# Nanobody substitutions along the strand edge of an SHSP domain

An exposed β-strand poses a double chemical problem: a binder must meet its backbone hydrogen-bonding groups in register while accommodating the greasy and charged side chains around them. Here that site belongs to an SHSP domain-containing protein from Pentapetalae, and the binder is a 112-residue nanobody.

Target sequence: MDVVESERNYVLTVEVPGVSSKDIRVEVSDQKLTVMGMRRAWKVSAFSNESIMSYHKREITQGPYQITWPLPTNVNKDRVSAEFVEGFLQIIVPKL

Starting nanobody: EVQLVESGGGLVQAGGSLRLSCVASGITIEGLTMAWYRQPPGNERDWVATISEILIAYADSVKGRFTVSRDNAKNTLYLQMNSLEPEDTATYYCWDRTNDIWGQGTLVTVSS

Predicted complex (target, then binder):
Amino acid sequence: MDVVESERNYVLTVEVPGVSSKDIRVEVSDQKLTVMGMRRAWKVSAFSNESIMSYHKREITQGPYQITWPLPTNVNKDRVSAEFVEGFLQIIVPKL
Amino acid sequence: EVQLVESGGGLVQAGGSLRLSCVASGITIEGLTMAWYRQPPGNERDWVATISEILIAYADSVKGRFTVSRDNAKNTLYLQMNSLEPEDTATYYCWDRTNDIWGQGTLVTVSS
């Protein structure tokens, strides 16, 4: 996750390839921002009803993840937004 | 015509619970960013909570006591308020942040 500060905003960017909105949540409370998600295995059954015989390579990271960022005191929490942009989760935290 | 109508307010003793509802008509709330605000007597309107498809956010003053949720099938936004305190006395408004539409408000009074 990257955090960039501009004049009016903090912009958080999280790499989330293959993650849907059902598998990710952004929570703001306790003067912190938390990104929680689940990286699911891509379904082999999308190609067929066959069972997996073996893995020849298995390198794609899977499972739950959580990232926390302490909010600065000068932020407008009621205007936080979160959007998916081409495999990234972009979170905009406006300054007061 | 798009309308947001709040209900579920009333008089409750400190430590009690209430569930507020905000029923939307003329618009589908699924995919929208929506919020609860409150206006205590004689004060400015304060943010309470925000919910979208991905985002959930709470003011620190209501953390752990209030829960925002929605039921897309009923086109309704909810605010579950637990462990109510006299400081929670206010008119509660739902707000469609995406379209900038406010409800009329529902009064919550918490007695000591």

All structures are predicted, and every binding outcome is computed from them rather than measured. Numbering is sequential along each chain, not by an antibody scheme.

At the start, binder CDR2 residues Ile54, Ile56 and Tyr58 pair backbone to backbone with target Val26 and Val28. The framework and CDR3 meet the target loop spanning Lys77 to Val80. Each round modifies the parent, meaning the best design so far.

## Round 1: I54R and Y58F

Once I54R and Y58F are introduced, the predicted interaction weakens sharply. In the parent, Ile54 rests against target Ser21, Ile24, Arg25 and Phe84, and Tyr58 pairs with target Val28. The variant cannot be placed reliably. A positive charge may suit the partly greasy patch beside Arg25 poorly, but neither substitution is isolated.

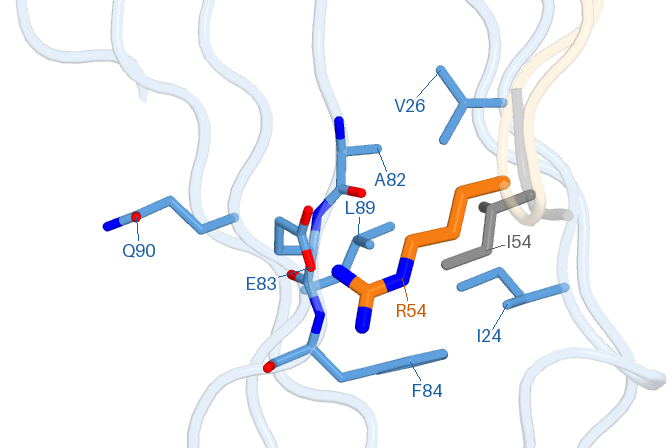
I54R overlaid on the parent's pose near target Ile24, Val26 and Phe84, with the old side chain gray, the new one orange and target residues blue. Throughout, dashed lines are the polar contacts of just the one model drawn; the text counts only contacts that most of the models share.

## Round 2: A57Y

As a variant of the parent, A57Y is a far weaker predicted binder. The methyl group of binder Ala57 touches target Val28, whereas tyrosine yields no dependable binding geometry. The ring probably lacks room beside the paired strands.

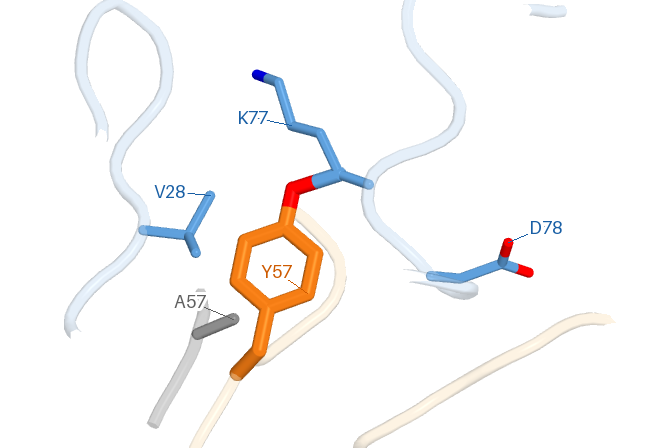
A57Y near target Val28, Lys77 and Asp78.

## Round 3: I54Y and L55V

The I54Y and L55V variant is predicted to bind better and becomes the parent. Binder Tyr54 keeps its backbone pairing and trades contact with target Ile24 and Arg25 for Ala82 and Glu83. Binder Val55 retains leucine's contacts with target Val26 and Val80 and adds Ser81 and Ala82.

Both thus reach a second target strand, which may explain their joint benefit. Binder Trp47 and Thr50 also gain hydrogen bonds to target Asp78, while those from binder Glu53 to target Ser21 and binder Asp60 to target Asp30 disappear.

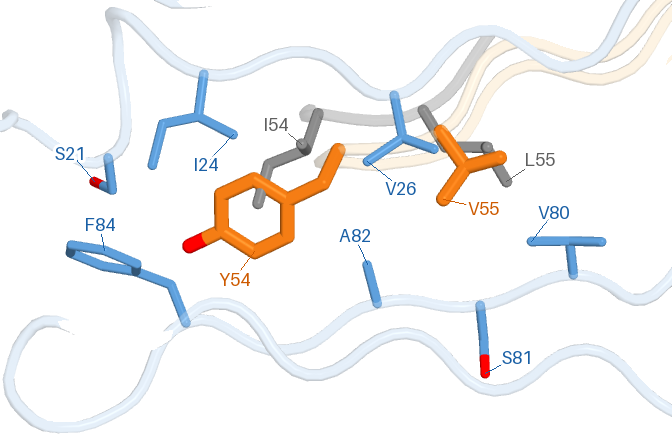
I54Y and L55V near target Val26, Val80, Ala82 and Phe84.

## Round 4: I56A and R97Y

With I56A and R97Y, predicted binding goes down steeply. The parent's Ile56 lies against target Arg25, and its Arg97 forms a salt bridge with target Asp78. The variant has no trustworthy placement, possibly through losing bulk at one position, charge at the other, or both.

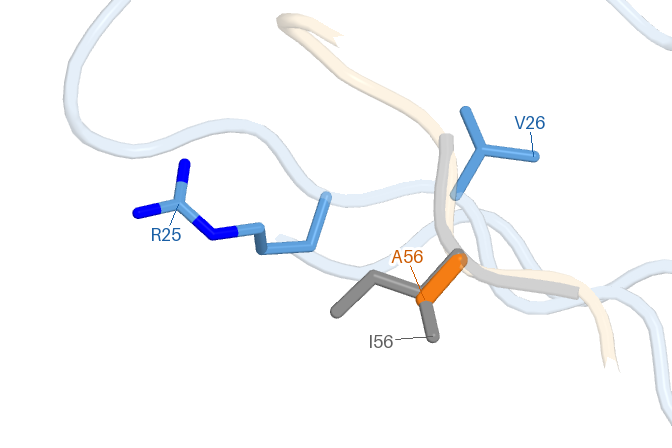
I56A near target Arg25 and Val26.

## Round 5: A57Y and Y58H

The main finding for A57Y with Y58H is a greatly weakened modelled interaction. The parent's Ala57 and Tyr58 touch target Val28 and Glu27, respectively, but their replacements cannot be located with confidence. Round 2 suggests that A57Y could suffice to cause this.

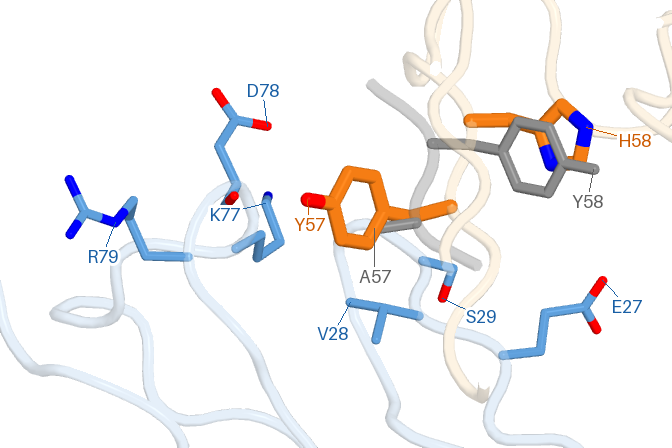
A57Y and Y58H near target Glu27, Val28 and Lys77.

## Round 6: R97H

Once R97H is introduced, the computed interaction weakens. Binder Arg97 engages both the backbone and carboxylate of target Asp78, despite lying near the like charge of target Arg79. Histidine hydrogen-bonds to Arg79 instead, and binder Trp47 and Thr50 also lose their bonds to Asp78. Holding that aspartate appears to matter more than relieving the repulsion.

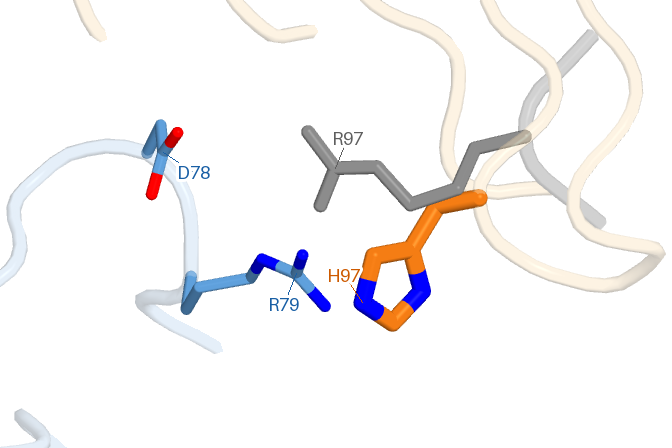
R97H near target Asp78 and Arg79.

## Round 7: V55L and A57S

Relative to the parent, V55L with A57S is a much weaker predicted binder. Binder Val55 sits between target Val26 and Ala82, and Ala57 against target Val28; no reliable arrangement emerges for the variant. Leucine is accommodated in the starting design, so suspicion falls on the polar serine, though it is not tested alone.

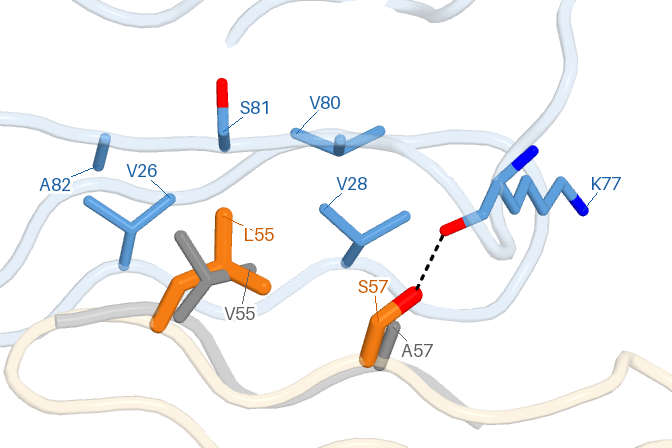
V55L and A57S near target Val26, Val28 and Val80.

## Round 8: Y54W and Y58N

The Y54W and Y58N variant is expected to bind worse. Binder Trp54 preserves tyrosine's contacts and adds a hydrogen bond to the backbone of target Ser21. Binder Asn58 keeps the strand pairing but loses contact with target Glu27. Either that loss or the bulkier indole could outweigh the added bond.

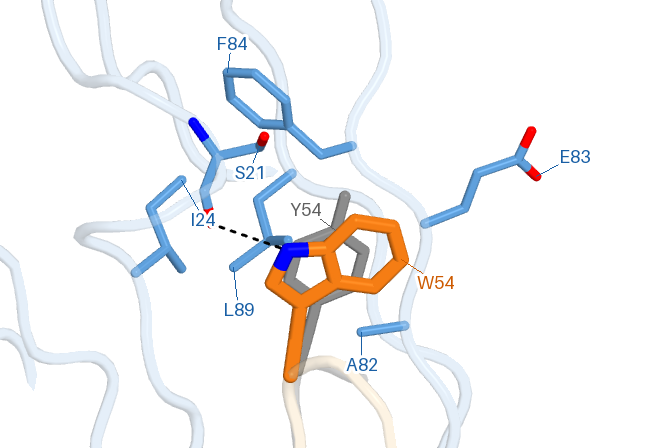
Y54W near target Ser21, Ala82 and Phe84.

## Round 9: I56L and A57I

For I56L with A57I, predicted binding drops a long way. The parent's contacts with target Arg25 and Val28 give way to an uncertain placement. Crowding at binder position 57 is plausible, although leucine's different branching may contribute.

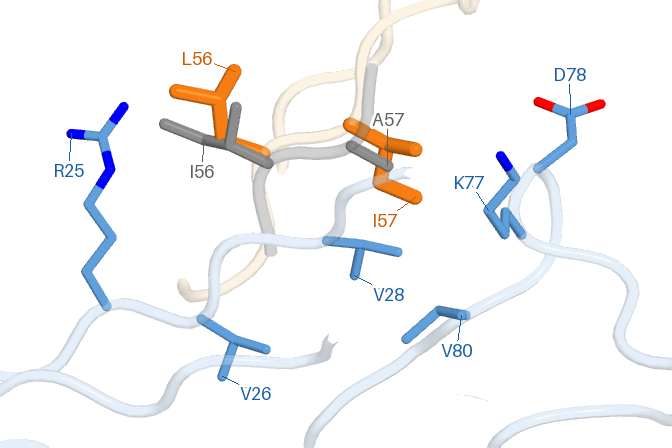
I56L and A57I near target Arg25, Val26 and Val28.

## Round 10: I56N

The main point about I56N is that it strengthens the predicted interaction, and it is carried forward. Where isoleucine only leans on target Arg25, binder Asn56 hydrogen-bonds to it, with the strand pairing intact. The backbones of binder Ser52, Glu53 and Val55 also gain bonds to Arg25. This arginine appears better served by polar acceptors than by hydrocarbon.

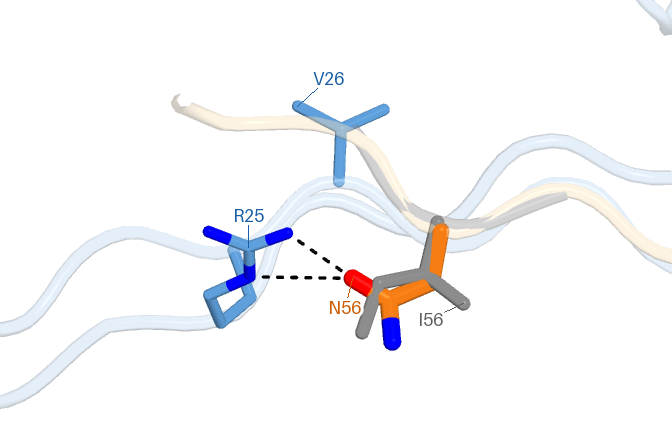
I56N near target Arg25 and Val26.

## Round 11: Y54Q and R97N

Once Y54Q and R97N are introduced, the modelled interaction weakens severely, and no convincing complex forms. The binder gives up both the ring against target Phe84 and the charge that pairs with target Asp78, so their effects cannot be separated.

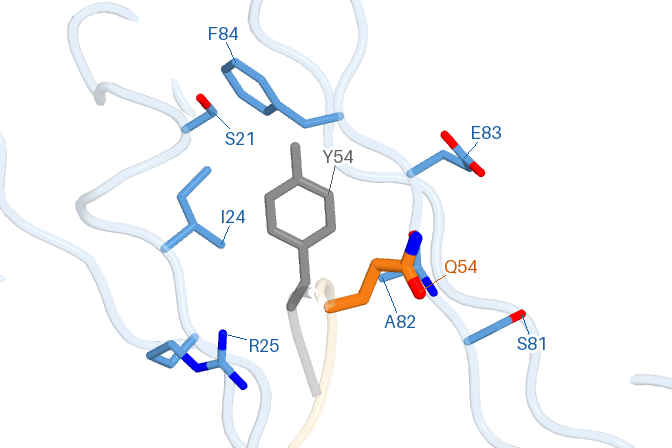
Y54Q overlaid on the parent's pose near target Ser21, Ala82 and Phe84.

## Round 12: V55I and R97Y

As a variant of the parent, V55I with R97Y is a far poorer predicted binder, with unresolved contacts. Isoleucine may overfill the space binder Val55 occupies among target Val26, Val80 and Ser81, while tyrosine cannot reproduce the salt bridge to target Asp78.

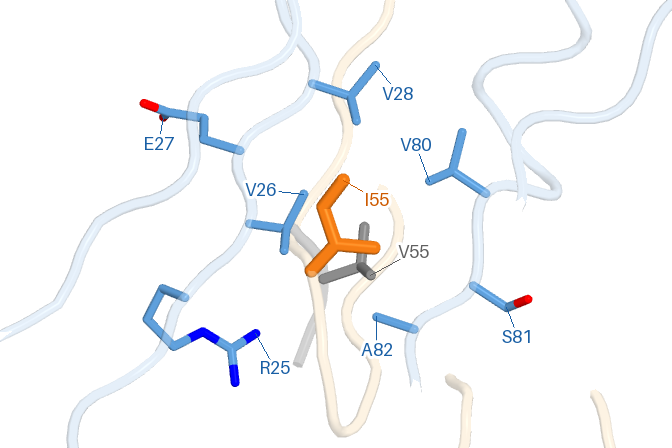
V55I overlaid on the parent's pose near target Val26, Val80 and Ser81.

## Round 13: Y54D and A57I

The Y54D and A57I variant is computed to bind much worse and has no well-defined placement. A carboxylate replaces the ring beside target Phe84, and a branched chain replaces the methyl beside target Val28. Either could disrupt the fit.

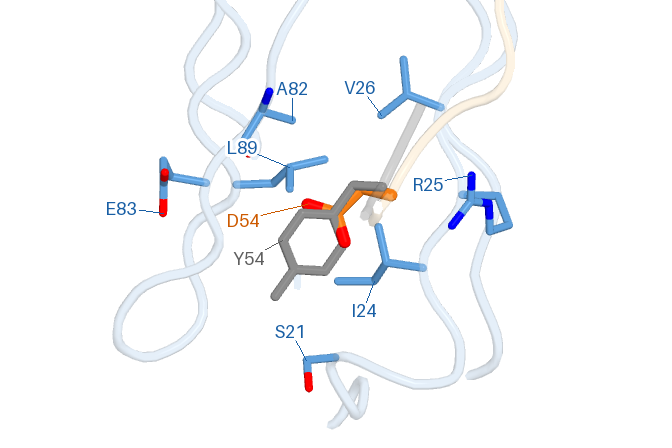
Y54D overlaid on the parent's pose near target Ile24, Ala82 and Glu83.

## Round 14: E53Y and Y58D

With E53Y and Y58D, predicted binding goes up, and both enter the parent. Binder Tyr53 keeps glutamate's backbone bond to target Arg25. Binder Asp58 loses contact with target Glu27 but hydrogen-bonds to target Ser29 and, through its backbone, Lys77.

Binder Tyr54 gains contacts with target Ile24 and Arg25, while binder Tyr37 loses its bond to target Asp78. The new polar contacts may help, but neither substitution can take sole credit.

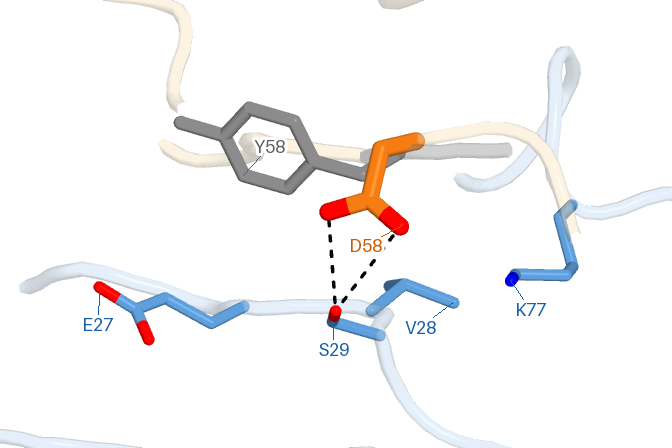
Y58D near target Glu27, Val28, Ser29 and Lys77.

## Round 15: Y53D

The finding for Y53D is that it weakens the predicted interaction. Both residues make the same backbone bond to target Arg25, so the contacts do not explain the difference.

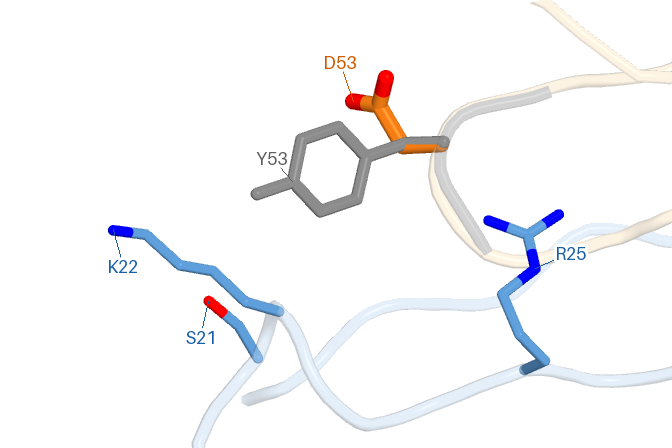
Y53D near target Ser21, Lys22 and Arg25.

## Round 16: V55Y

Once V55Y is introduced, the computed interaction weakens greatly. Binder Val55 nestles against target Val26, Val80 and Ser81, whereas the variant finds no dependable fit. Tyrosine is probably too large for this space.

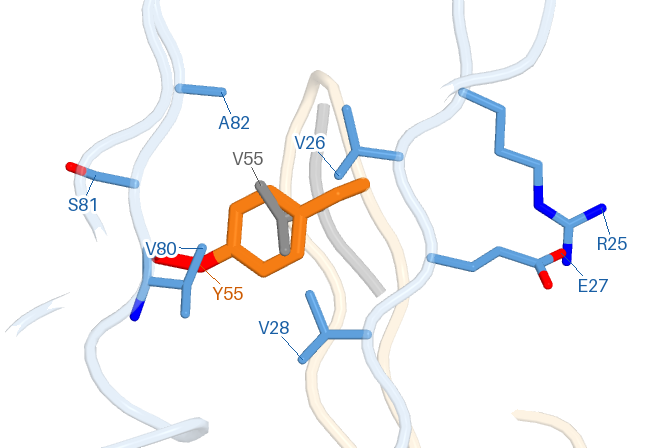
V55Y near target Val26, Val80 and Ser81.

## Round 17: Y54D and A57S

Compared with the parent, Y54D with A57S is a far weaker predicted binder whose position remains uncertain. Both substitutions put small polar groups where the parent meets hydrophobic target residues, Ile24 and Phe84 for the first and Val28 for the second. Burying either may be costly.

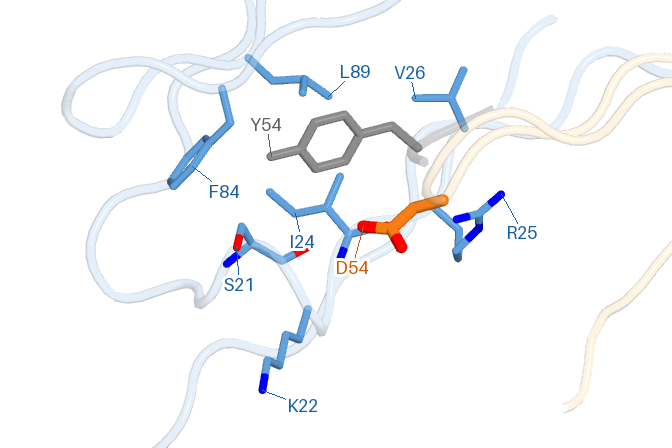
Y54D overlaid on the parent's pose near target Ser21, Ile24 and Phe84.

## E53Y, I54Y, L55V, I56N and Y58D together

The best design comes from round 14. Its interface is confidently modelled, and it is predicted to bind far better than the starting nanobody.

Final sequence: EVQLVESGGGLVQAGGSLRLSCVASGITIEGLTMAWYRQPPGNERDWVATISYYVNADADSVKGRFTVSRDNAKNTLYLQMNSLEPEDTATYYCWDRTNDIWGQGTLVTVSS

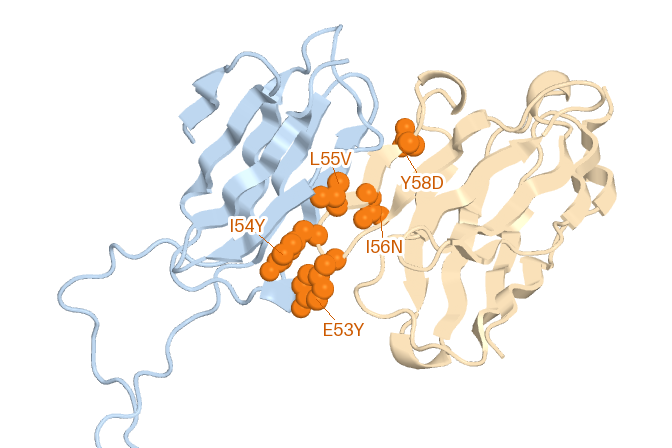
The final complex, with the target pale blue, the binder pale orange and side chains that differ from the start as orange spheres.

The predictions favor a CDR2 strand whose positions 54, 56 and 58 pair with target Val26 and Val28. Its hydrophobic contacts are best supplied by tyrosine at 54, compact valine at 55 and alanine at 57. Its polar contacts favor asparagine at 56 for target Arg25 and, alongside tyrosine at 53, aspartate at 58 for target Ser29. Around this strand, binder Trp47, Thr50 and Arg97 hold target Asp78, and binder Asp60 pairs with target Lys77.

Single substitutions argue against tyrosine at binder positions 55 or 57, aspartate at 53 and histidine at 97. The predictions also disfavor every tested variant that otherwise replaces Ala57 or Arg97, or puts arginine, glutamine or aspartate at 54, although that evidence comes from paired substitutions.